# Interface edits in an antibody Fv against a cyanobacterial S1 motif protein

Target, an S1 motif domain-containing protein from Cyanobacteriota: MSDLIQEMSDPFWNQVKSTYRLGELIHGKVEHHAPFGIFVDISDERVRGLVQITDFVDRGDMTPEMYPDIGSPIGAVVIGYIEDDRNQIWLSVKPSVLQKALVRLKISATSEQS

Starting Fv: VH: QVQLVQSGAEVKKPGASVKVSCKASGYTFTRHPMHWVRQAPGQGLEWMGRIIPVNGDTKYAPRLQDRVTMTRDTSTSTVYMELSSLRSEDTAVYYCARPYDANLEGSTSLAYWGQGTTVTVSS VL: DVVMTQSPLSLPVTLGQPASISCKSSQSLVDKYGNRFLNWFQQRPGQSPRRLIYKVSKRSSGVPDRFSGSGSGTDFTLKISRVEAEDVGVYYCMQTLESPLTFGQGTRLEIK

In silico complex, binder last:
């Protein structure tokens, strides 16, 4: 609650969060590999995307050798925001998370025809 | 709520080792790094290093890297810091601390602190 | 290593008056995205450190608005607009741009 109040008084994060909403599938390119995950260029000079090593697979171990290649296109779901001293969008590519986001898009497209 | 509960005070002789524990609760242990910071009596804060619990990746302060080892036990949500070859200047309060965000990069803005563990090294 | 230098190291202040603490870094704490990697902590007597400010100027949850932070790439200031008795303690700046993470020497704030 208190952190949300501070966020709402922060024009930068208010704008970023309205652009990249929780649960939204977004697209970018793999920018950099690190032991803790990958950075994703989302074509936004304000923020960087981050898929953390814990957000690749639903089961089993993920290792840096398994990361998609630098420069590769990537679709990922917004699962949070990393606002403490690194302006980053927390992304997931877990199959379960991607599937949920795709189902959500399909339902939205169908209801717009009604 | 986030809680970081550390092991009790230790008294050691020079040349010994000490192992301090930090038990975490109230959050997903593997989603956040854990840092260690120490403070000698009447002195400032010194960062010792951090561990990423999901894979055990560590980064240590260069001054301490030959003597410090950080480990974790994910089944008990506990991080350990071991300092070997103790000297009198290692007398300090040792804190575990966690960043606010679920950011494994190992940044940053140490929002949650343990109660501290006093380690006294004396002959 | 990034060196963090605080001044003054001792700061006696009259109750109700403003206080200002300076912190300077040996290199810029701003990255190419405009992130600013400077934090302030308060340590009351006998307590663990408490985060006050992150990203130079953002107050942590529960921190009174009499605390404010400002600064540039290498020069940073923590201000207390009206010092209260509970503000007694030691204040530290810390950089998080790169490892090893480093703190300033601390500023001891006292009521005179």
């Amino acid at each position: 609650m208190s952190d949300l109040i501070q966020e709402m008084s922060d024009p930068f994060w208010n704008q970023v969060k309205s652009t990249y909403r929780l649960g939204e599938l977004i697209h970018g390119k793999v920018e950099h590999h690190a032991p803790f995950g990958i950075f994703v260029d989302i074509s936004d000079e304000r923020v960087r995307g981050l898929v953390q090593i814990t957000d690749f697979v639903d089961r089993g171990d993920m290792t840096p050798e398994m990361y998609p290649d630098i420069g590769s296109p990537i679709g990922a779901v917004v699962i949070g925001y990393i606002e403490d001293d690194r302006n980053q969008i927390w992304l997931s590519v877990k199959p379960s998370v991607l599937q949920k986001a795709l189902v959500r898009l399909k339902i939205s497209a169908t209801s717009e025809q009604s | 709520q986030v809680q970081l509960v550390q092991s009790g005070a230790e008294v050691k002789k020079p040349g010994a080792s000490v192992k301090v524990s930090c038990k975490a609760s109230g959050y997903t242990f593997t989603r956040h790094p854990m840092h260690w910071v120490r403070q000698a009596p009447g002195q400032g804060l010194e960062w010792m290093g951090r561990i990423i619990p999901v894979n055990g990746d560590t980064k240590y302060a260069p001054r301490l890297q030959d003597r410090v080892t950080m480990t974790r036990d994910t089944s008990t949500s506990t991080v350990y810091m071991e300092l070997s070859s103790l000297r009198s200047e290692d007398t300090a309060v040792y804190y575990c601390a966690r960043p606010y965000d679920a950011n494994l990069e190992g940044s940053t803005s140490l929002a949650y602190w343990g109660q501290g563990t006093t380690v006294t090294v004396s002959s | 290593d990034v060196v963090m230098t605080q001044s003054p190291l001792s700061l006696p202040v009259t109750l109700g008056q403003p206080a200002s603490i300076s912190c300077k870094s040996s290199q810029s704490l701003v990255d190419k995205y405009g992130n600013r990697f400077l934090n302030w902590f308060q340590q009351r007597p006998g307590q663990s450190p408490r985060r006050l400010i992150y990203k130079v100027s953002k107050r942590s949850s529960g921190v009174p608005d009499r605390f404010s932070g400002s600064g540039s790439g290498t020069d940073f200031t923590l201000k207390i607009s009206r010092v209260e008795a509970e503000d007694v303690g030691v204040y530290y700046c810390m950089q998080t741009l790169e490892s090893p993470l480093t703190f300033g020497q601390g500023t001891r704030l006292e009521i005179k």

The site combines a strand surface of the target, including Leu50, Gln52, Ile82, Gln88 and Trp90, with a loop in which the acidic Glu83, Asp84 and Asp85 precede Arg86 and Asn87. Other target loops contribute Phe36, Thr54 and Asp55.

Binder residues are marked heavy or light, and numbering is sequential along each chain. Each trial modifies the template, the best design so far. All structures and binding outcomes are computational estimates, not measurements.

## Trial 1: heavy D101E

The prediction places heavy D101E about level with the starting design. In CDR-H3, heavy Asp101 rests against target Ile82 and Asp84 and hydrogen-bonds to the backbone of target Glu83 and Asp84. The longer glutamate avoids a close approach of like charges but keeps only the Asp84 contacts, so gain and loss may cancel. The edit is not kept.

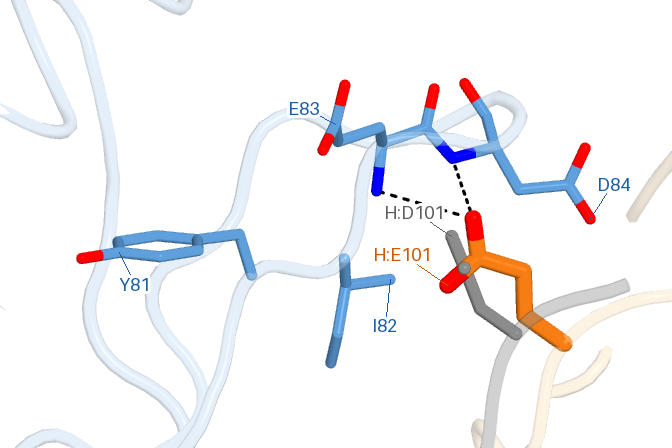
Heavy D101E, with the old side chain gray, the new one orange, and target Tyr81, Ile82, Glu83 and Asp84 blue. In every panel, a dashed line is a polar contact in that particular model; a bond that most other predictions lack is treated as absent in the text.

## Trial 2: light S99T

Judged against the template, the light S99T variant has a firmer predicted hold. Neither serine nor threonine at this CDR-L3 position makes lasting contact with the target. Heavy Leu104 newly meets target Phe36, so the benefit may be indirect, although the contacts do not show how it arises. The edit enters the template.

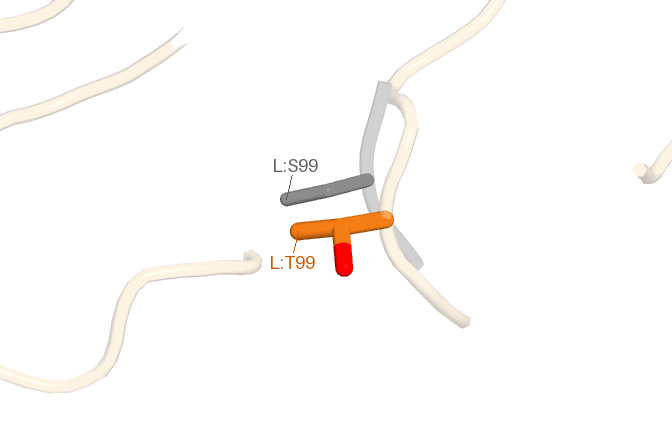
Light S99T, with no target residue near enough to be drawn.

## Trial 3: heavy Y100R

Heavy Y100R, when placed in the template, leaves predicted binding about where it was. Heavy Tyr100 in CDR-H3 lies against target Asp84, and arginine keeps that contact while adding a salt bridge. Light Asn35 loses its packing with target Asn87, which may offset the new charge pair. The template is unchanged.

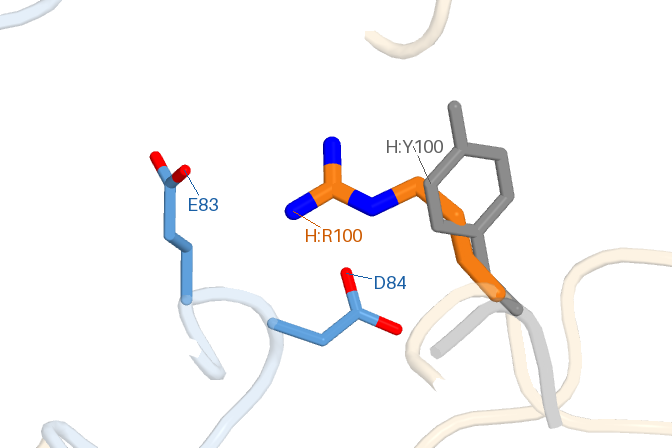
Heavy Y100R beside target Glu83 and Asp84.

## Trial 4: heavy A102K and N103D

With heavy A102K and N103D, the modelled hold loosens greatly. In the template's CDR-H3, heavy Ala102 touches target Trp90 and hydrogen-bonds through its backbone to target Gln52, while heavy Asn103 meets target Ile82 and bonds to Gln88. The variant cannot be placed reliably, so its contacts are unknown. New charges on this partly hydrophobic surface may be costly, and both edits are dropped.

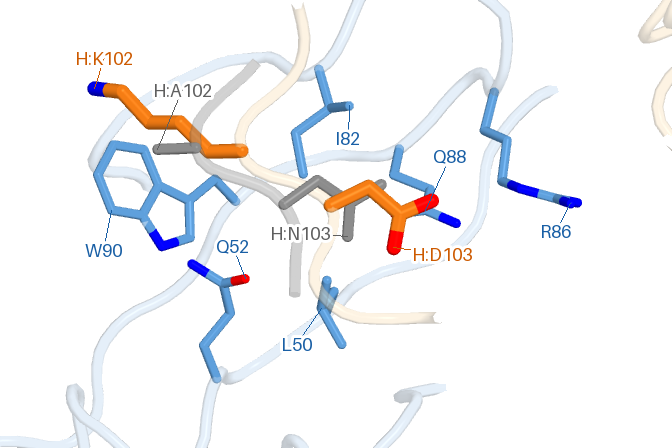
Heavy A102K and N103D among target Gln52, Ile82, Gln88 and Trp90.

## Trial 5: heavy L104V

If tested, heavy L104V is expected to come out behind the template. Heavy Leu104 in CDR-H3 fits against target Phe36 and Gln52, with a backbone hydrogen bond to the latter. Valine meets target Ile82 and Gln88 instead, and heavy Glu105 loses contacts with target Arg86 and Gln88. The shorter, beta-branched side chain probably reseats the loop. Leucine stays.

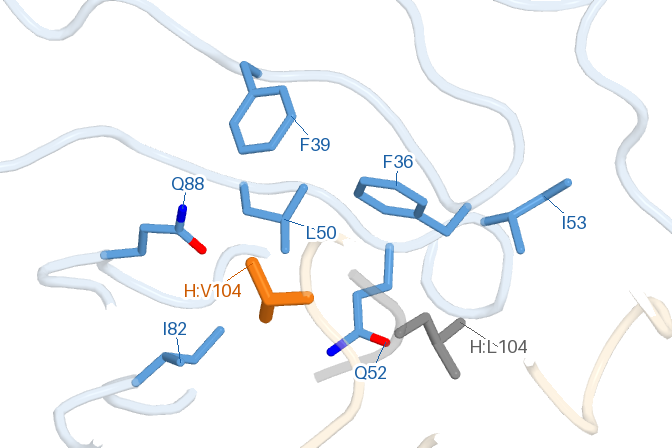
Heavy L104V with target Phe36, Gln52, Ile82 and Gln88.

## Trial 6: heavy N103D

Computation places heavy N103D far below the template. Aspartate retains the contact with target Ile82 but not the hydrogen bond to Gln88, and heavy Glu105 and Ser107 lose contacts with target Arg86, though others form nearby. Since size hardly changes, a likely cause is negative charge against a hydrophobic residue beside the acidic loop. This edit alone could account for trial 4 and is discarded.

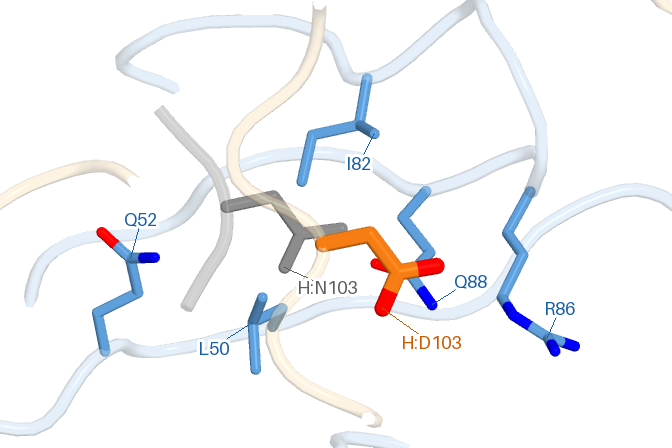
Heavy N103D near target Ile82, Arg86 and Gln88.

## Trial 7: heavy N55Y and D101K

Relative to the template, the variant with heavy N55Y and D101K has a far looser predicted hold. Heavy Asn55 in CDR-H2 ordinarily bonds to the backbone of target Pro35, and heavy Asp101 to that of the acidic loop. Although lysine would complement the loop's charge, no dependable complex emerges, and neither edit can be singled out. Neither is kept.

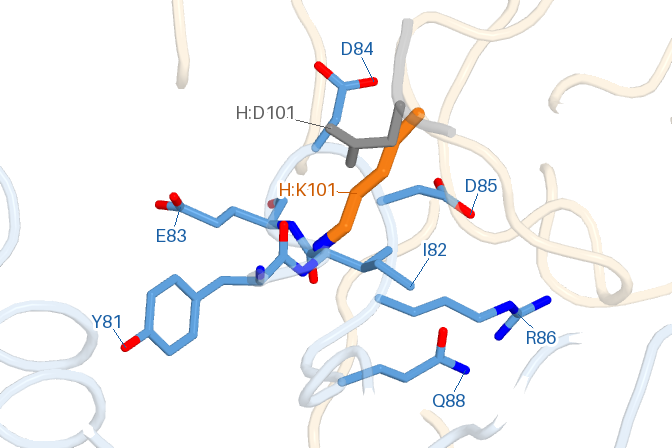
Heavy D101K, overlaid on the template's pose, with target Tyr81 through Arg86 and Gln88.

## Trial 8: light K55Y and T96H

Light K55Y and T96H, introduced together, shift predicted binding sharply for the worse. Light Lys55 in CDR-L2 lies along target Asp84 and Asp85 and bonds to the Glu83 backbone. Light Thr96 in CDR-L3 hydrogen-bonds to target Asp85 and Arg86. The variant's position is uncertain, but lost positive charge or crowding by the rings could be responsible. The template stands.

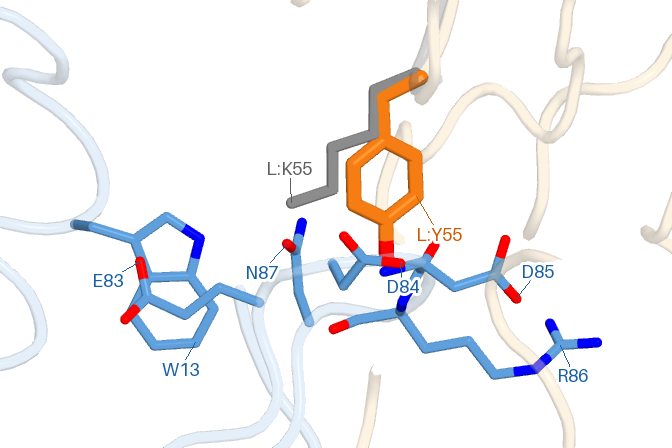
Light K55Y, overlaid on the template's pose, with target Trp13 and Glu83 through Asn87.

## Trial 9: light Y33D and F37L

With light Y33D and F37L, the computed hold weakens markedly. In CDR-L1, light Tyr33 covers target Glu45 through Arg48, and light Phe37 lies against target Arg86. Aromatic faces suit the flat guanidinium group of arginine, so their removal plausibly matters, but the variant yields no trustworthy structure to check this against. Both edits are dropped.

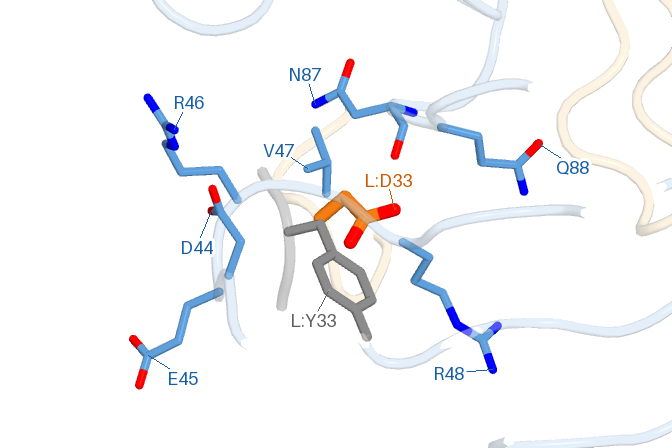
Light Y33D, overlaid on the template's pose, with target Asp44 through Arg48, Asn87 and Gln88.

## Trial 10: heavy P33A and light S60A

Heavy P33A with light S60A is expected to fall behind the template. These positions, in CDR-H1 and CDR-L2 respectively, have no persistent target contact before or after. Light Leu97 loses its backbone hydrogen bond to target Arg86, but the contacts otherwise leave the result unexplained. The pair is not kept.

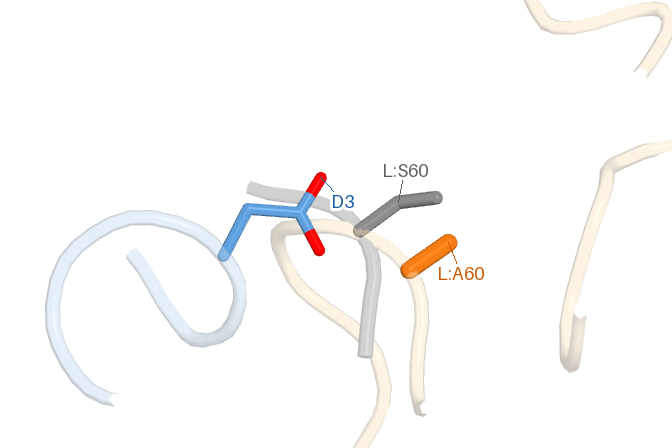
Light S60A with target Asp3.

## Trial 11: heavy R31E and light F37H

The prediction puts heavy R31E with light F37H below the template. Heavy Arg31 in CDR-H1 forms a salt bridge with target Asp55 and a hydrogen bond to Thr54. Glutamate still touches target Trp90 but replaces those bonds with a like charge near Asp55.

Light His37 keeps the packing against target Arg86 and adds hydrogen bonds to it and Asp85, while light Asn35 loses contacts with target Asn87. The charge reversal is a plausible cause, though it is not isolated. Neither edit is carried forward.

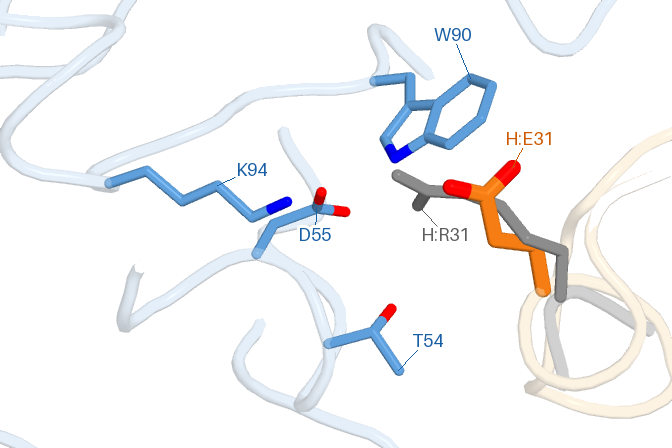
Heavy R31E with target Thr54, Asp55, Trp90 and Lys94.

## Trial 12: heavy D101E and E105Q

Judged against the template, heavy D101E with E105Q gives a firmer modelled hold. Heavy Glu101 now preserves the aspartate's hydrogen bonds to the target backbone and adds packing with target Glu83. Heavy Gln105 gives up the salt bridge to target Arg86, keeps its contacts with Phe36 and Gln88, and reaches Leu50.

A neutral amide may suit that hydrophobic patch better. D101E alone makes little difference in trial 1, which points to E105Q or the combination. The gain comes despite heavy Asn103 losing its bond to target Gln88 and heavy Leu104 leaving target Phe36. Both edits enter the template.

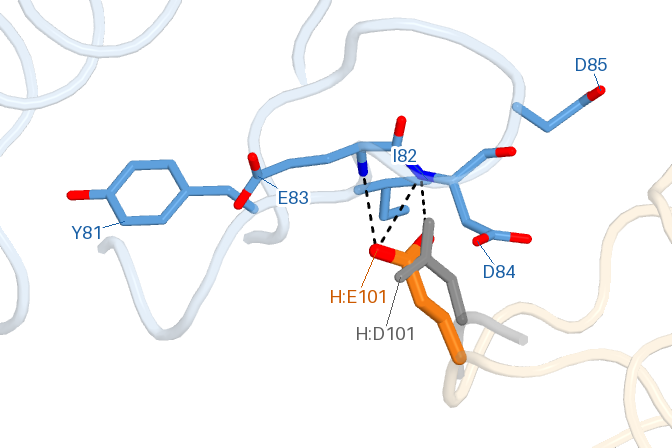
Heavy D101E alongside target Tyr81 through Asp85.

## Trial 13: heavy L104S and light Y54K

Heavy L104S and light Y54K, placed in the new template, shift predicted binding very unfavorably. Heavy Leu104 engages target Gln52, and the framework residue light Tyr54 rests on target Asp84, whereas their replacements only graze the target. Heavy Tyr100 and Glu101 also lose contacts with target Asp84, suggesting a wider disturbance of CDR-H3. Either edit could contribute, and both are discarded.

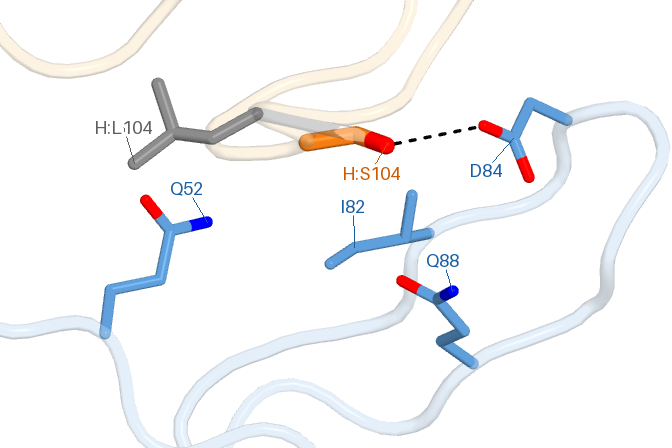
Heavy L104S, with the template overlaid on the variant's pose, near target Gln52, Ile82, Asp84 and Gln88.

## Trial 14: heavy Y100R and G106P

With heavy Y100R and G106P, the predicted hold tightens. Heavy Arg100 again adds a salt bridge to target Asp84. Heavy Pro106 settles against target Phe36, where glycine has no stable contact, and may also stiffen CDR-H3. Y100R alone is level with the earlier template in trial 3, so the proline or the pairing probably matters, although G106P is not tried alone. Both edits are kept.

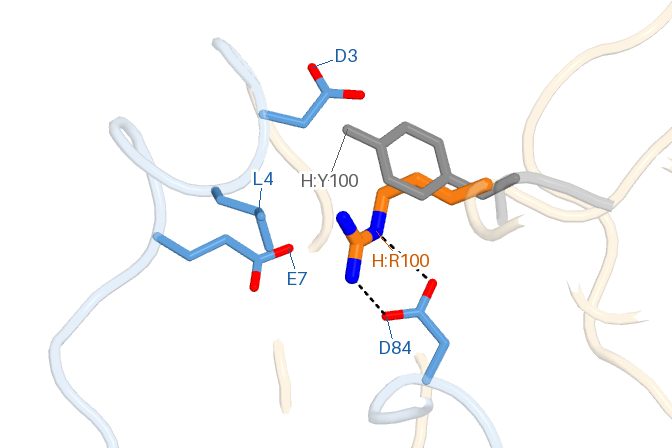
Heavy Y100R with target Asp3, Leu4, Glu7 and Asp84.

## Trial 15: heavy A102Q

If tested, heavy A102Q is expected to come out roughly level with the template. Like alanine, glutamine touches target Trp90 and bonds through its backbone to target Gln52, while heavy Arg31 loses its own contact with that tryptophan. The longer neutral side chain appears to fit without finding a new partner. Alanine stays.

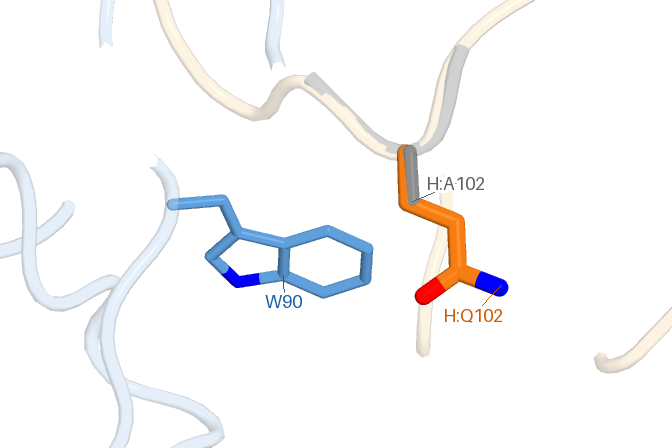
Heavy A102Q beside target Trp90.

## Trial 16: heavy L104E and light S61I

Computation places heavy L104E with light S61I far below the template. Heavy Leu104 sits against target Gln52, whereas light Ser61 in CDR-L2 only brushes target Asp3 and Gln6. No reliable arrangement is found for the variant. Trials 5 and 13 make the lost leucine the likelier cause, without excluding S61I. Neither edit is kept.

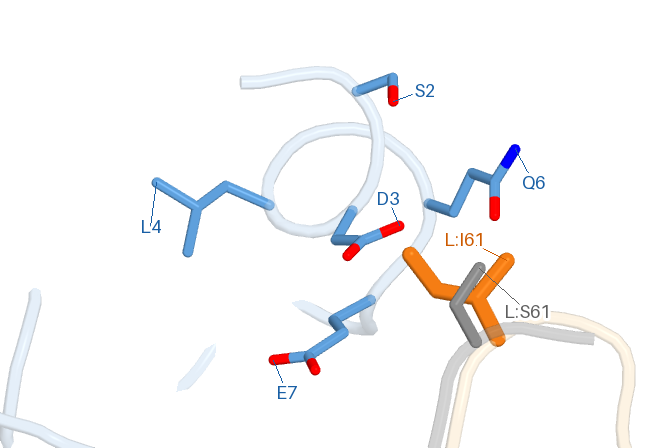
Light S61I, overlaid on the template's pose, with target Ser2, Asp3, Leu4, Gln6 and Glu7.

## The resulting design

The best design carries light S99T and heavy Y100R, D101E, E105Q and G106P. It is predicted to bind far better than the starting Fv, and its interface is modelled with confidence.

Sequence: VH: QVQLVQSGAEVKKPGASVKVSCKASGYTFTRHPMHWVRQAPGQGLEWMGRIIPVNGDTKYAPRLQDRVTMTRDTSTSTVYMELSSLRSEDTAVYYCARPREANLQPSTSLAYWGQGTTVTVSS VL: DVVMTQSPLSLPVTLGQPASISCKSSQSLVDKYGNRFLNWFQQRPGQSPRRLIYKVSKRSSGVPDRFSGSGSGTDFTLKISRVEAEDVGVYYCMQTLETPLTFGQGTRLEIK

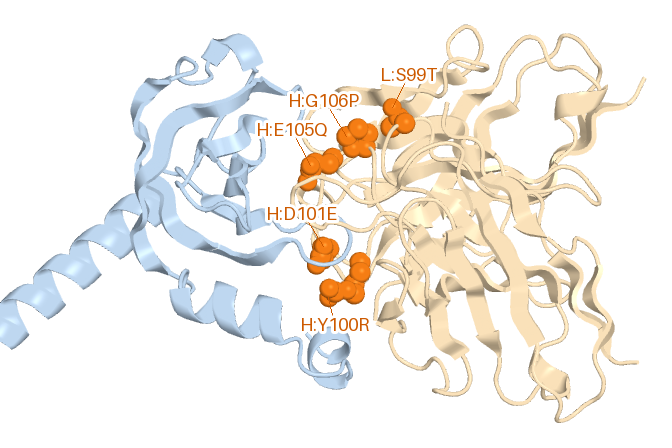
The whole complex, with the target pale blue, the binder pale orange and side chains that differ from the start as orange spheres.

## What the predictions favor

CDR-H3 carries much of the interface. On the target's strand surface and Phe36, the predictions favor uncharged residues: alanine or glutamine at heavy 102, followed by heavy Asn103, Leu104, Gln105 and Pro106. Around the acidic loop, they favor heavy Arg100 and light Arg51 pairing with target Asp84, supported by light Tyr54 and Lys55. Charge matching is not the whole rule, since heavy Glu101 bonds to that loop's backbone despite nearby acids. Elsewhere, the favored design keeps heavy Arg31 opposite target Asp55, and aromatic rings at light 33 and 37 against target Arg48 and Arg86. Threonine is preferred at light 99 without steady contact.

The clearest things to avoid are aspartate at heavy 103 and valine at heavy 104. Paired edits also argue, less specifically, against other replacements of heavy Leu104, lysine at heavy 101 or 102, an acid at heavy 31, and removal of the light chain's contacting aromatics or Lys55.